# Mutations in a minibinder against a HicB-like antitoxin domain protein from Veillonellaceae

Target sequence: MQERGEMMTYFYPAIFKHDAEKKIFTAVFPDLPGCQAQGRSMDEAAKKARDAMAASLLEMEEKEISIPLPSDERLLQHRLRHAKVCVMLVDMNSYRAFRAYKVKHAESKSAEWAASARKSRKSSFLSRVFGLR

Starting binder sequence: SLSESEREIAEENLEDLKFFAGFLKEKKSPRLERKVKSMIEKNKEDPRALLPADEFIYKILPEVAKEMAERAAAESN

Computed backbone of the complex, before any changes:
Amino acid sequence: MQERGEMMTYFYPAIFKHDAEKKIFTAVFPDLPGCQAQGRSMDEAAKKARDAMAASLLEMEEKEISIPLPSDERLLQHRLRHAKVCVMLVDMNSYRAFRAYKVKHAESKSAEWAASARKSRKSSFLSRVFGLR
Amino acid sequence: SLSESEREIAEENLEDLKFFAGFLKEKKSPRLERKVKSMIEKNKEDPRALLPADEFIYKILPEVAKEMAERAAAESN
């Protein structure tokens, strides 16, 4: 019942590889099934990887799936000379709170923009058809 | 100097930092809020400084959580 609140901070190694021809960085989490991300730079791949890690952990918590133990990043790096191993950190409670904050303020901004655009265009399709939106 | 993808990430990170400053204000973390606002001001002069901002935000989040927990414990006592 309380395991979600007890394990607040997670650390998982991510394996980063660079495909110079395609200019793509790929991040894969060996301990989190199906958890991976891609970016056009190391920074973009890392940003997307953190979001993927958080989403994977949220799904496991929601489905009450046992969360795997992380691998040792030093052992992984030793075995993977041609890749970069970085430990990714997510504090789930703070991550959820910050995401909720961003969504709340993005929705307000979007609603203001949508209302202004509606005035500019005179009427929107949804306004004419449904009368709700 | 910056690539197109680096510029896009810097712009996204700037937006995230602005939201984060507001978040830190809501959480009553003025010291951390000042650190974030200082980073935003650097963007005016060096957009490359914003490339690691996502990592910076997520390094600070545990500090915010710890401050909140300490504050709650002090109030309970």

The site on the target, a HicB-like antitoxin domain-containing protein, combines a charged patch (Arg40, Glu44, Lys47, Arg50) with a helix rich in aromatic residues (Tyr95, Phe98, Tyr101). The 77-residue binder meets both through its first and third helices. All structures and binding changes here come from computational prediction, and none is measured. Each candidate is made from the running best and compared with it.

## Pro52 to Arg

The predicted effect of Pro52 to Arg on affinity is strongly beneficial, and the mutation is carried forward. Both residues, in binder helix 3, only graze target Asp43. New contacts appear elsewhere: binder Ile9, Phe19 and Glu55 reach target Lys47, Lys109 and Arg50, respectively. The benefit may be indirect, perhaps from relieving proline's constraint on the helix backbone.

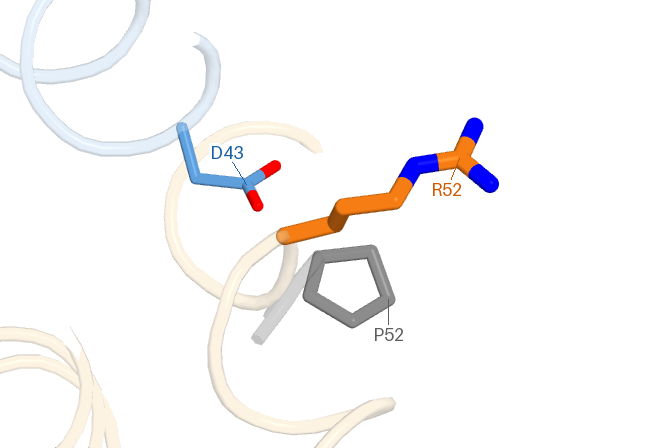
Binder Pro52 (gray) to Arg (orange), with target Asp43 in blue. The close-ups each come from a single predicted structure, whose polar contacts are dashed; some don't hold up in repeat predictions, and the text doesn't count them.

## Leu51 to Phe

Leu51 to Phe is predicted to be severely destabilizing for binding and is dropped. The leucine, in helix 3, rests against target Asp43. With phenylalanine the binder cannot be placed reliably, so crowding by the larger ring is only a possible explanation.

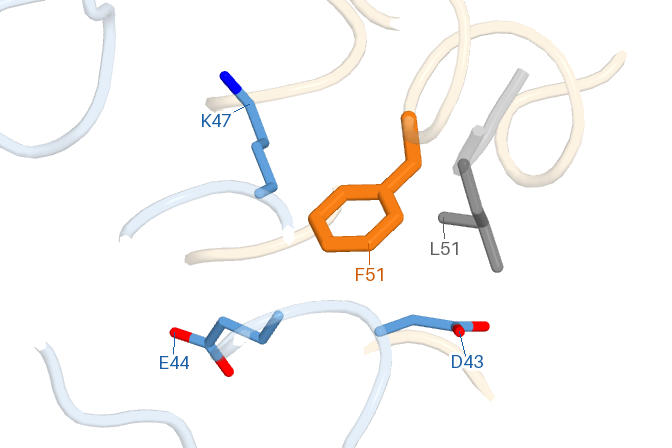
Leu51 to Phe, with target Asp43, Glu44 and Lys47.

## Tyr58 to Asn

The Tyr58 to Asn candidate is expected to bind far worse and is set aside. From helix 3, the tyrosine lies against target Arg50, Val90 and Tyr95 and hydrogen-bonds to target Asp51. Asparagine yields no dependable model of the complex, and is probably too short and polar to cover this surface.

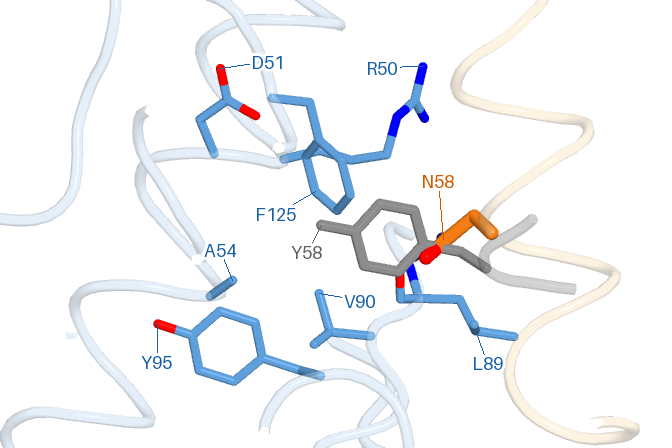
Tyr58 to Asn, with target residues including Arg50, Asp51, Val90 and Tyr95.

## Tyr58 to His

When Tyr58 to His is introduced, predicted binding improves, and this candidate becomes the running best. Histidine keeps a ring against target Arg50 and Tyr95 but gives up target Val90 and the hydrogen bond to Asp51. Elsewhere, some packing is lost and binder Glu12 approaches the similarly charged target Glu44. These contacts do not explain the gain.

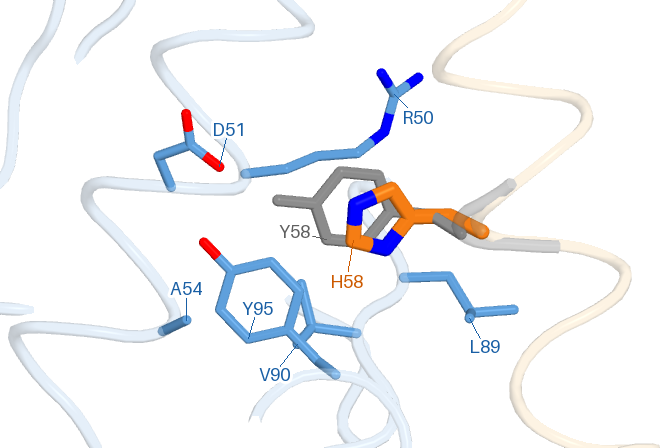
Tyr58 to His, with target residues including Arg50, Asp51, Val90 and Tyr95.

## Glu12 to Lys

The computed effect of Glu12 to Lys on affinity is strongly detrimental, so glutamate stays. A positive charge near target Glu44 might seem attractive, but this helix 1 lysine finds no lasting partner. Binder Ser5 and Glu8 also lose target Arg40, and binder Asp16 loses its salt bridge to target Lys47. The reversal may make the helix less suited to those basic residues.

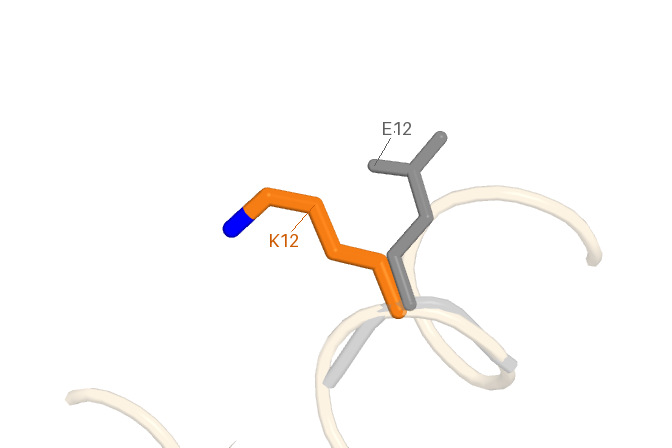
Glu12 to Lys, with the old binder superimposed on the new pose and no target residue near enough to draw.

## Ile9 to Leu and Asn43 to Ser

Together, Ile9 to Leu and Asn43 to Ser are predicted to stabilize binding, and both are carried forward. In helix 1, Leu9 keeps isoleucine's contact with target Glu44 and adds target Asp43, which binder Leu51 releases. Binder Glu12 trades its proximity to target Glu44 for a salt bridge with target Lys47, and binder His58 reaches target Val90. Binder position 43, in helix 2, has no persistent target contact in either form. Leucine is the more obvious contributor, but neither mutation is tested alone.

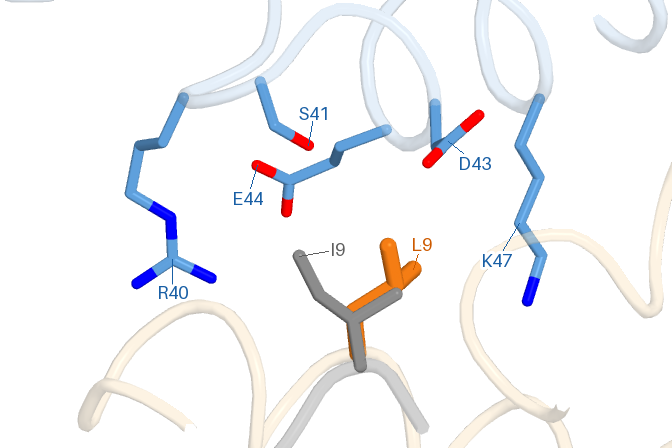
Ile9 to Leu, with target Arg40, Ser41, Asp43, Glu44 and Lys47.

## Glu55 to Lys

The Glu55 to Lys candidate is expected to bind much more weakly and is discarded. Either side chain in helix 3 only brushes target Arg50, yet the binder moves. Its Ser5 and Glu8 leave target Arg40, its Leu9 leaves target Asp43, and its Glu6 comes near the acidic target Glu44. New hydrogen bonds to target Ser41 and Glu44 apparently do not compensate. Repulsion between the lysine and target Arg50 may drive the shift.

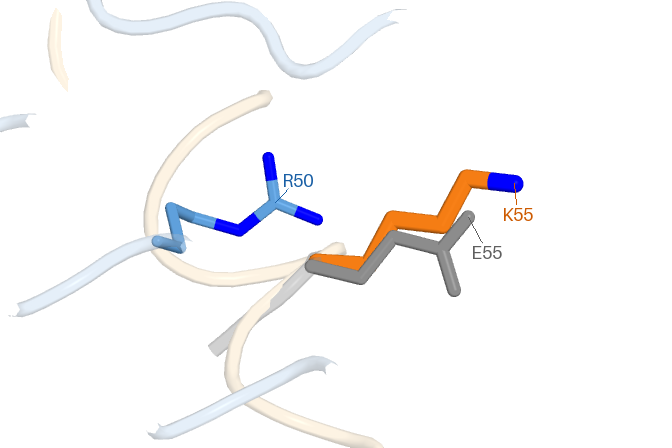
Glu55 to Lys, with target Arg50.

## His58 to Arg

When His58 to Arg is introduced, modelled binding is greatly weakened, and histidine is retained. Arginine keeps target Arg50 and Tyr95 and forms a salt bridge with target Asp51. However, it loses target Val90, while binder Val64 loses target Ser94. A long cation beside target Arg50 plausibly fits less well than a compact ring, even with an acidic partner available.

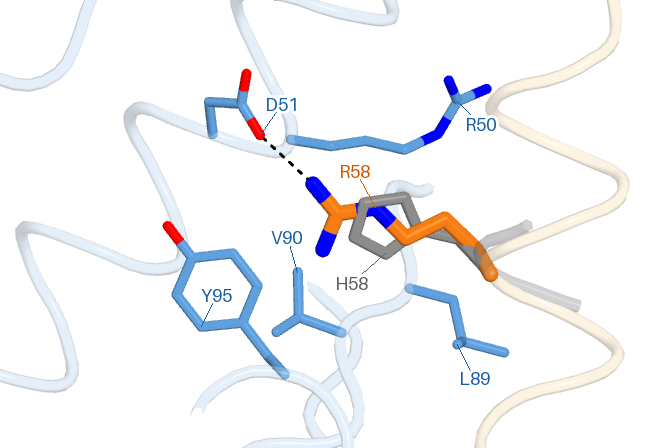
His58 to Arg, with target Arg50, Asp51, Leu89, Val90 and Tyr95.

## Phe20 to Leu

The predicted effect of Phe20 to Leu on affinity is highly detrimental, and the mutation is dropped. Both side chains reach target Phe98 from helix 1, but with leucine the binder repositions, losing its contacts with target Arg40 and the one between its Leu9 and target Asp43. Packing between the two aromatic rings may help set the angle of the whole helix.

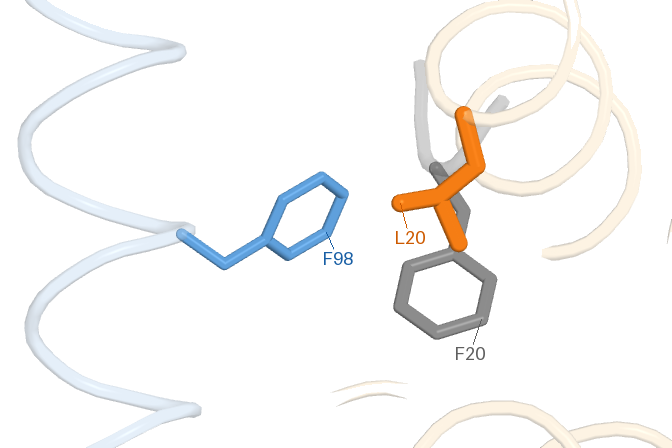
Phe20 to Leu, with target Phe98.

## Phe23 to Trp

Phe23 to Trp is computed to be roughly neutral for binding and is not adopted. In helix 1, tryptophan preserves phenylalanine's contacts with target Ala97, Phe98 and Tyr101 and extends to target Ser94. Binder Val64 loses that same serine, so the changes may cancel.

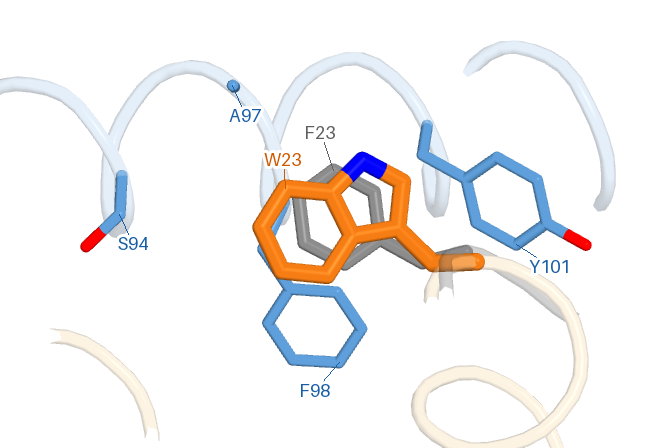
Phe23 to Trp, with target Ser94, Ala97, Phe98 and Tyr101.

## Gly22 to Met and Asp54 to Gln

The candidate with Gly22 to Met and Asp54 to Gln is expected to bind far worse and is rejected. Binder Gly22, in helix 1, lies at the edge of target Tyr101, while binder Asp54, in helix 3, contacts target Lys47 and forms a salt bridge with target Arg50. The double mutant has no reliable bound arrangement. The lost charge, the added bulk or both could be responsible.

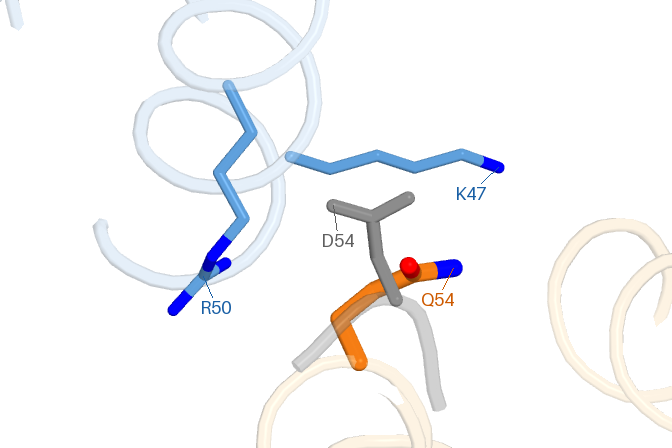
Asp54 to Gln, with target Lys47 and Arg50.

## Pro62 to His

When Pro62 to His is introduced, predicted binding is essentially unchanged, and proline stays. This helix 3 position exchanges target Asp91 for target Thr9, and binder His58 loses target Val90. The proline's particular contact therefore seems replaceable.

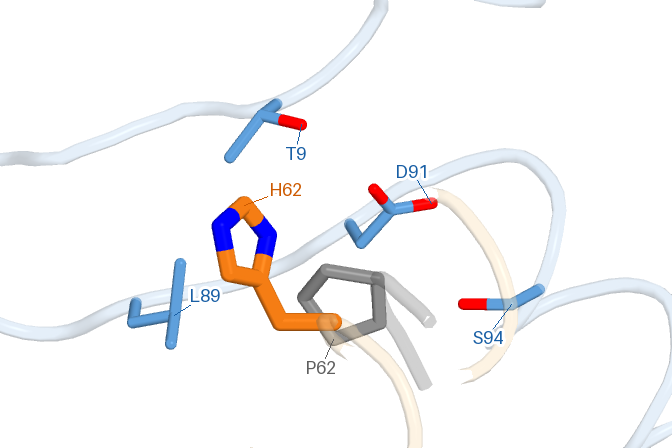
Pro62 to His, with target Thr9, Leu89, Asp91 and Ser94.

## Phe19 to Thr and Glu26 to Tyr

No appreciable effect on affinity is expected from Phe19 to Thr with Glu26 to Tyr, and neither helix 1 mutation is kept. Threonine retains target Tyr101, Lys102 and His105 but loses Phe98 and Ala106. Binder Tyr26 touches target Tyr101, as the glutamate does. Binder Gly22 gains a backbone hydrogen bond to target Tyr101, and binder Met68 reaches target Ser94 and Ala97, possibly offsetting the losses.

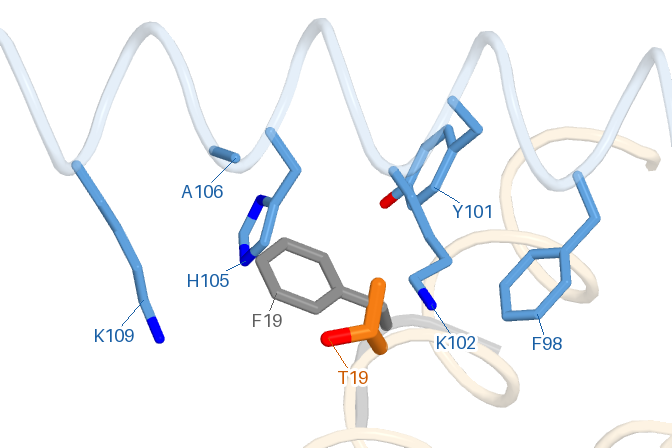
Phe19 to Thr, with target residues including Phe98, Tyr101, Lys102 and His105.

## His58 to Trp

His58 to Trp is predicted to be strongly destabilizing for binding and is discarded. Tryptophan meets the same target residues as histidine (Arg50, Val90 and Tyr95), but binder Leu61 loses target Tyr95 and binder Val64 loses target Ser94. The double ring may prop the following turns of helix 3 away from the target.

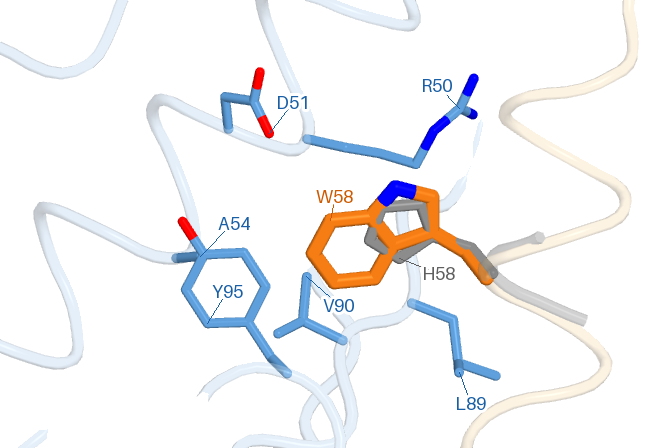
His58 to Trp, with target residues including Arg50, Val90 and Tyr95.

## His58 to Asp

The His58 to Asp candidate is expected to bind far more poorly and is set aside. No trustworthy placement of the binder emerges. Although aspartate could in principle pair with target Arg50, it probably cannot replace the ring's packing against that residue and target Val90 and Tyr95.

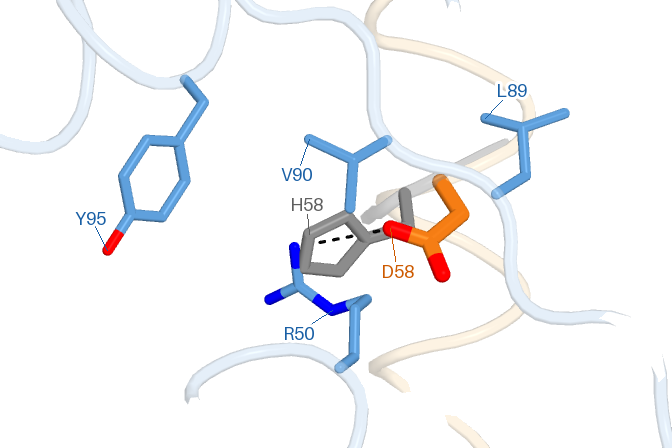
His58 to Asp, with target Arg50, Leu89, Val90 and Tyr95.

## Leu9 to Tyr

When Leu9 to Tyr is introduced, modelled binding weakens, so leucine remains. Tyrosine keeps target Asp43 and Glu44, adds target Lys47 and hydrogen-bonds to the Asp43 backbone, while binder Pro62 loses target Asp91. The richer local contacts do not account for the decline, though the larger residue may alter how the binder sits.

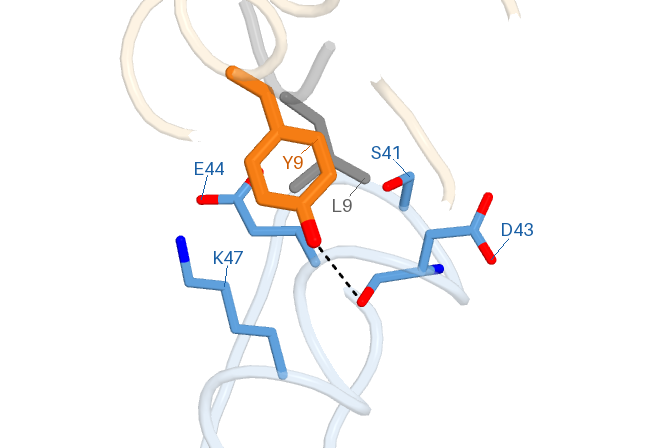
Leu9 to Tyr, with target Ser41, Asp43, Glu44 and Lys47.

## Phe19 to His

Little effect on affinity is predicted for Phe19 to His, and the running best stands. Histidine holds target Phe98, Tyr101 and Lys102 but no longer reaches His105 or Ala106, suggesting that these outer target contacts contribute little.

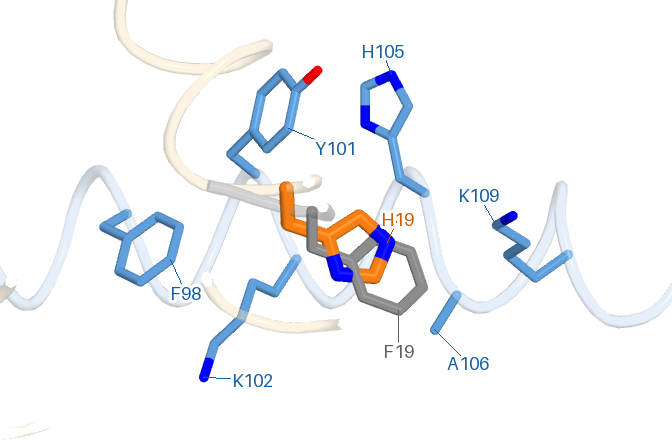
Phe19 to His, with target residues including Phe98, Tyr101, Lys102 and His105.

## His58 to Tyr and Leu61 to Asn

Combined, His58 to Tyr and Leu61 to Asn are computed to be severely destabilizing for binding, and both are dropped. Tyrosine restores the hydrogen bond to target Asp51, and asparagine keeps the backbone hydrogen bond to target Ser94, but both helix 3 positions lose target Tyr95. Binder Ile57 and Pro62 also leave target Phe98 and Asp91, respectively. Removing the hydrophobic leucine may matter, but tyrosine already ranks below histidine in an earlier background, so the loss cannot be apportioned.

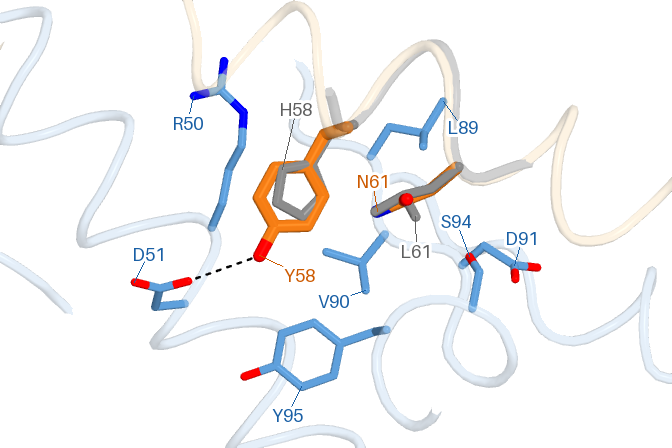
His58 to Tyr and Leu61 to Asn, with target residues including Arg50, Asp51, Ser94 and Tyr95.

## Ser5 to Asp and Ala73 to Ser

The candidate with Ser5 to Asp and Ala73 to Ser is expected to bind about equally well and is not carried forward. In helix 1, aspartate adds a salt bridge to serine's existing contact with target Arg40. Binder position 73, in helix 3, makes no consistent target contact either way. The new bridge may add little because binder Glu8 already pairs with that arginine.

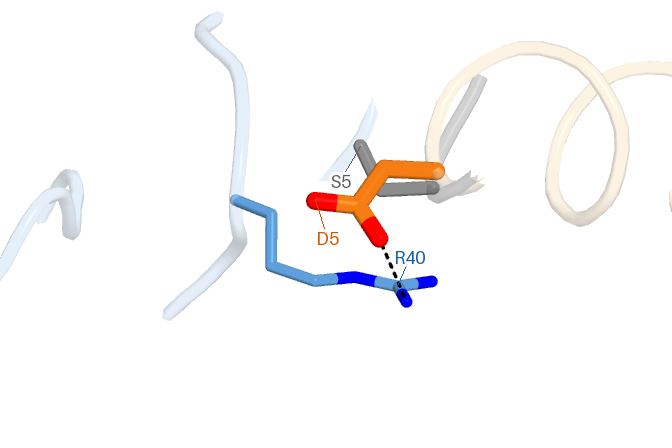
Ser5 to Asp, with target Arg40.

## The resulting design

The overall best carries Ile9 to Leu, Asn43 to Ser, Pro52 to Arg and Tyr58 to His. It is predicted to bind far better than the starting design, and its interface is modelled with confidence.

Final binder sequence: SLSESERELAEENLEDLKFFAGFLKEKKSPRLERKVKSMIEKSKEDPRALLRADEFIHKILPEVAKEMAERAAAESN

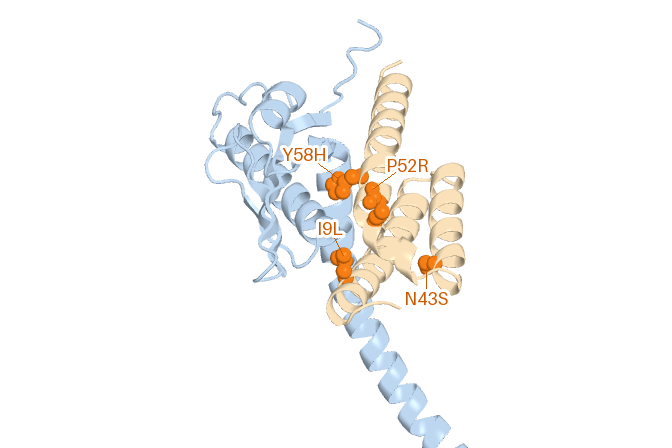
The final complex, with the target in pale blue, the binder in pale orange and side chains that differ from the start as orange spheres.

## What this target wants from a binder

Along binder helix 3, the predictions favor a modest ring at position 58, against target Arg50, Val90 and Tyr95. Histidine ranks above tyrosine, while asparagine, aspartate, arginine and tryptophan fare much worse. They also favor arginine over proline at 52 and leucine over phenylalanine at 51. Binder Asp54, paired with target Arg50, and Leu61, against target Ser94 and Tyr95, appear worth keeping, although each is changed only in a double mutant.

Along helix 1, the predictions favor aromatic Phe20 against target Phe98, and leucine over tyrosine at position 9. Binder Glu8, Glu12 and Asp16 supply acidic partners for target Arg40, Lys47 and Lys102. Binder positions 5, 19, 23, 26 and 62 tolerate the substitutions tried, without predicted gain. The main changes to avoid are lysine at binder positions 12 and 55, loss of the ring at 20 or 58, and extra bulk at 9, 51 or 58.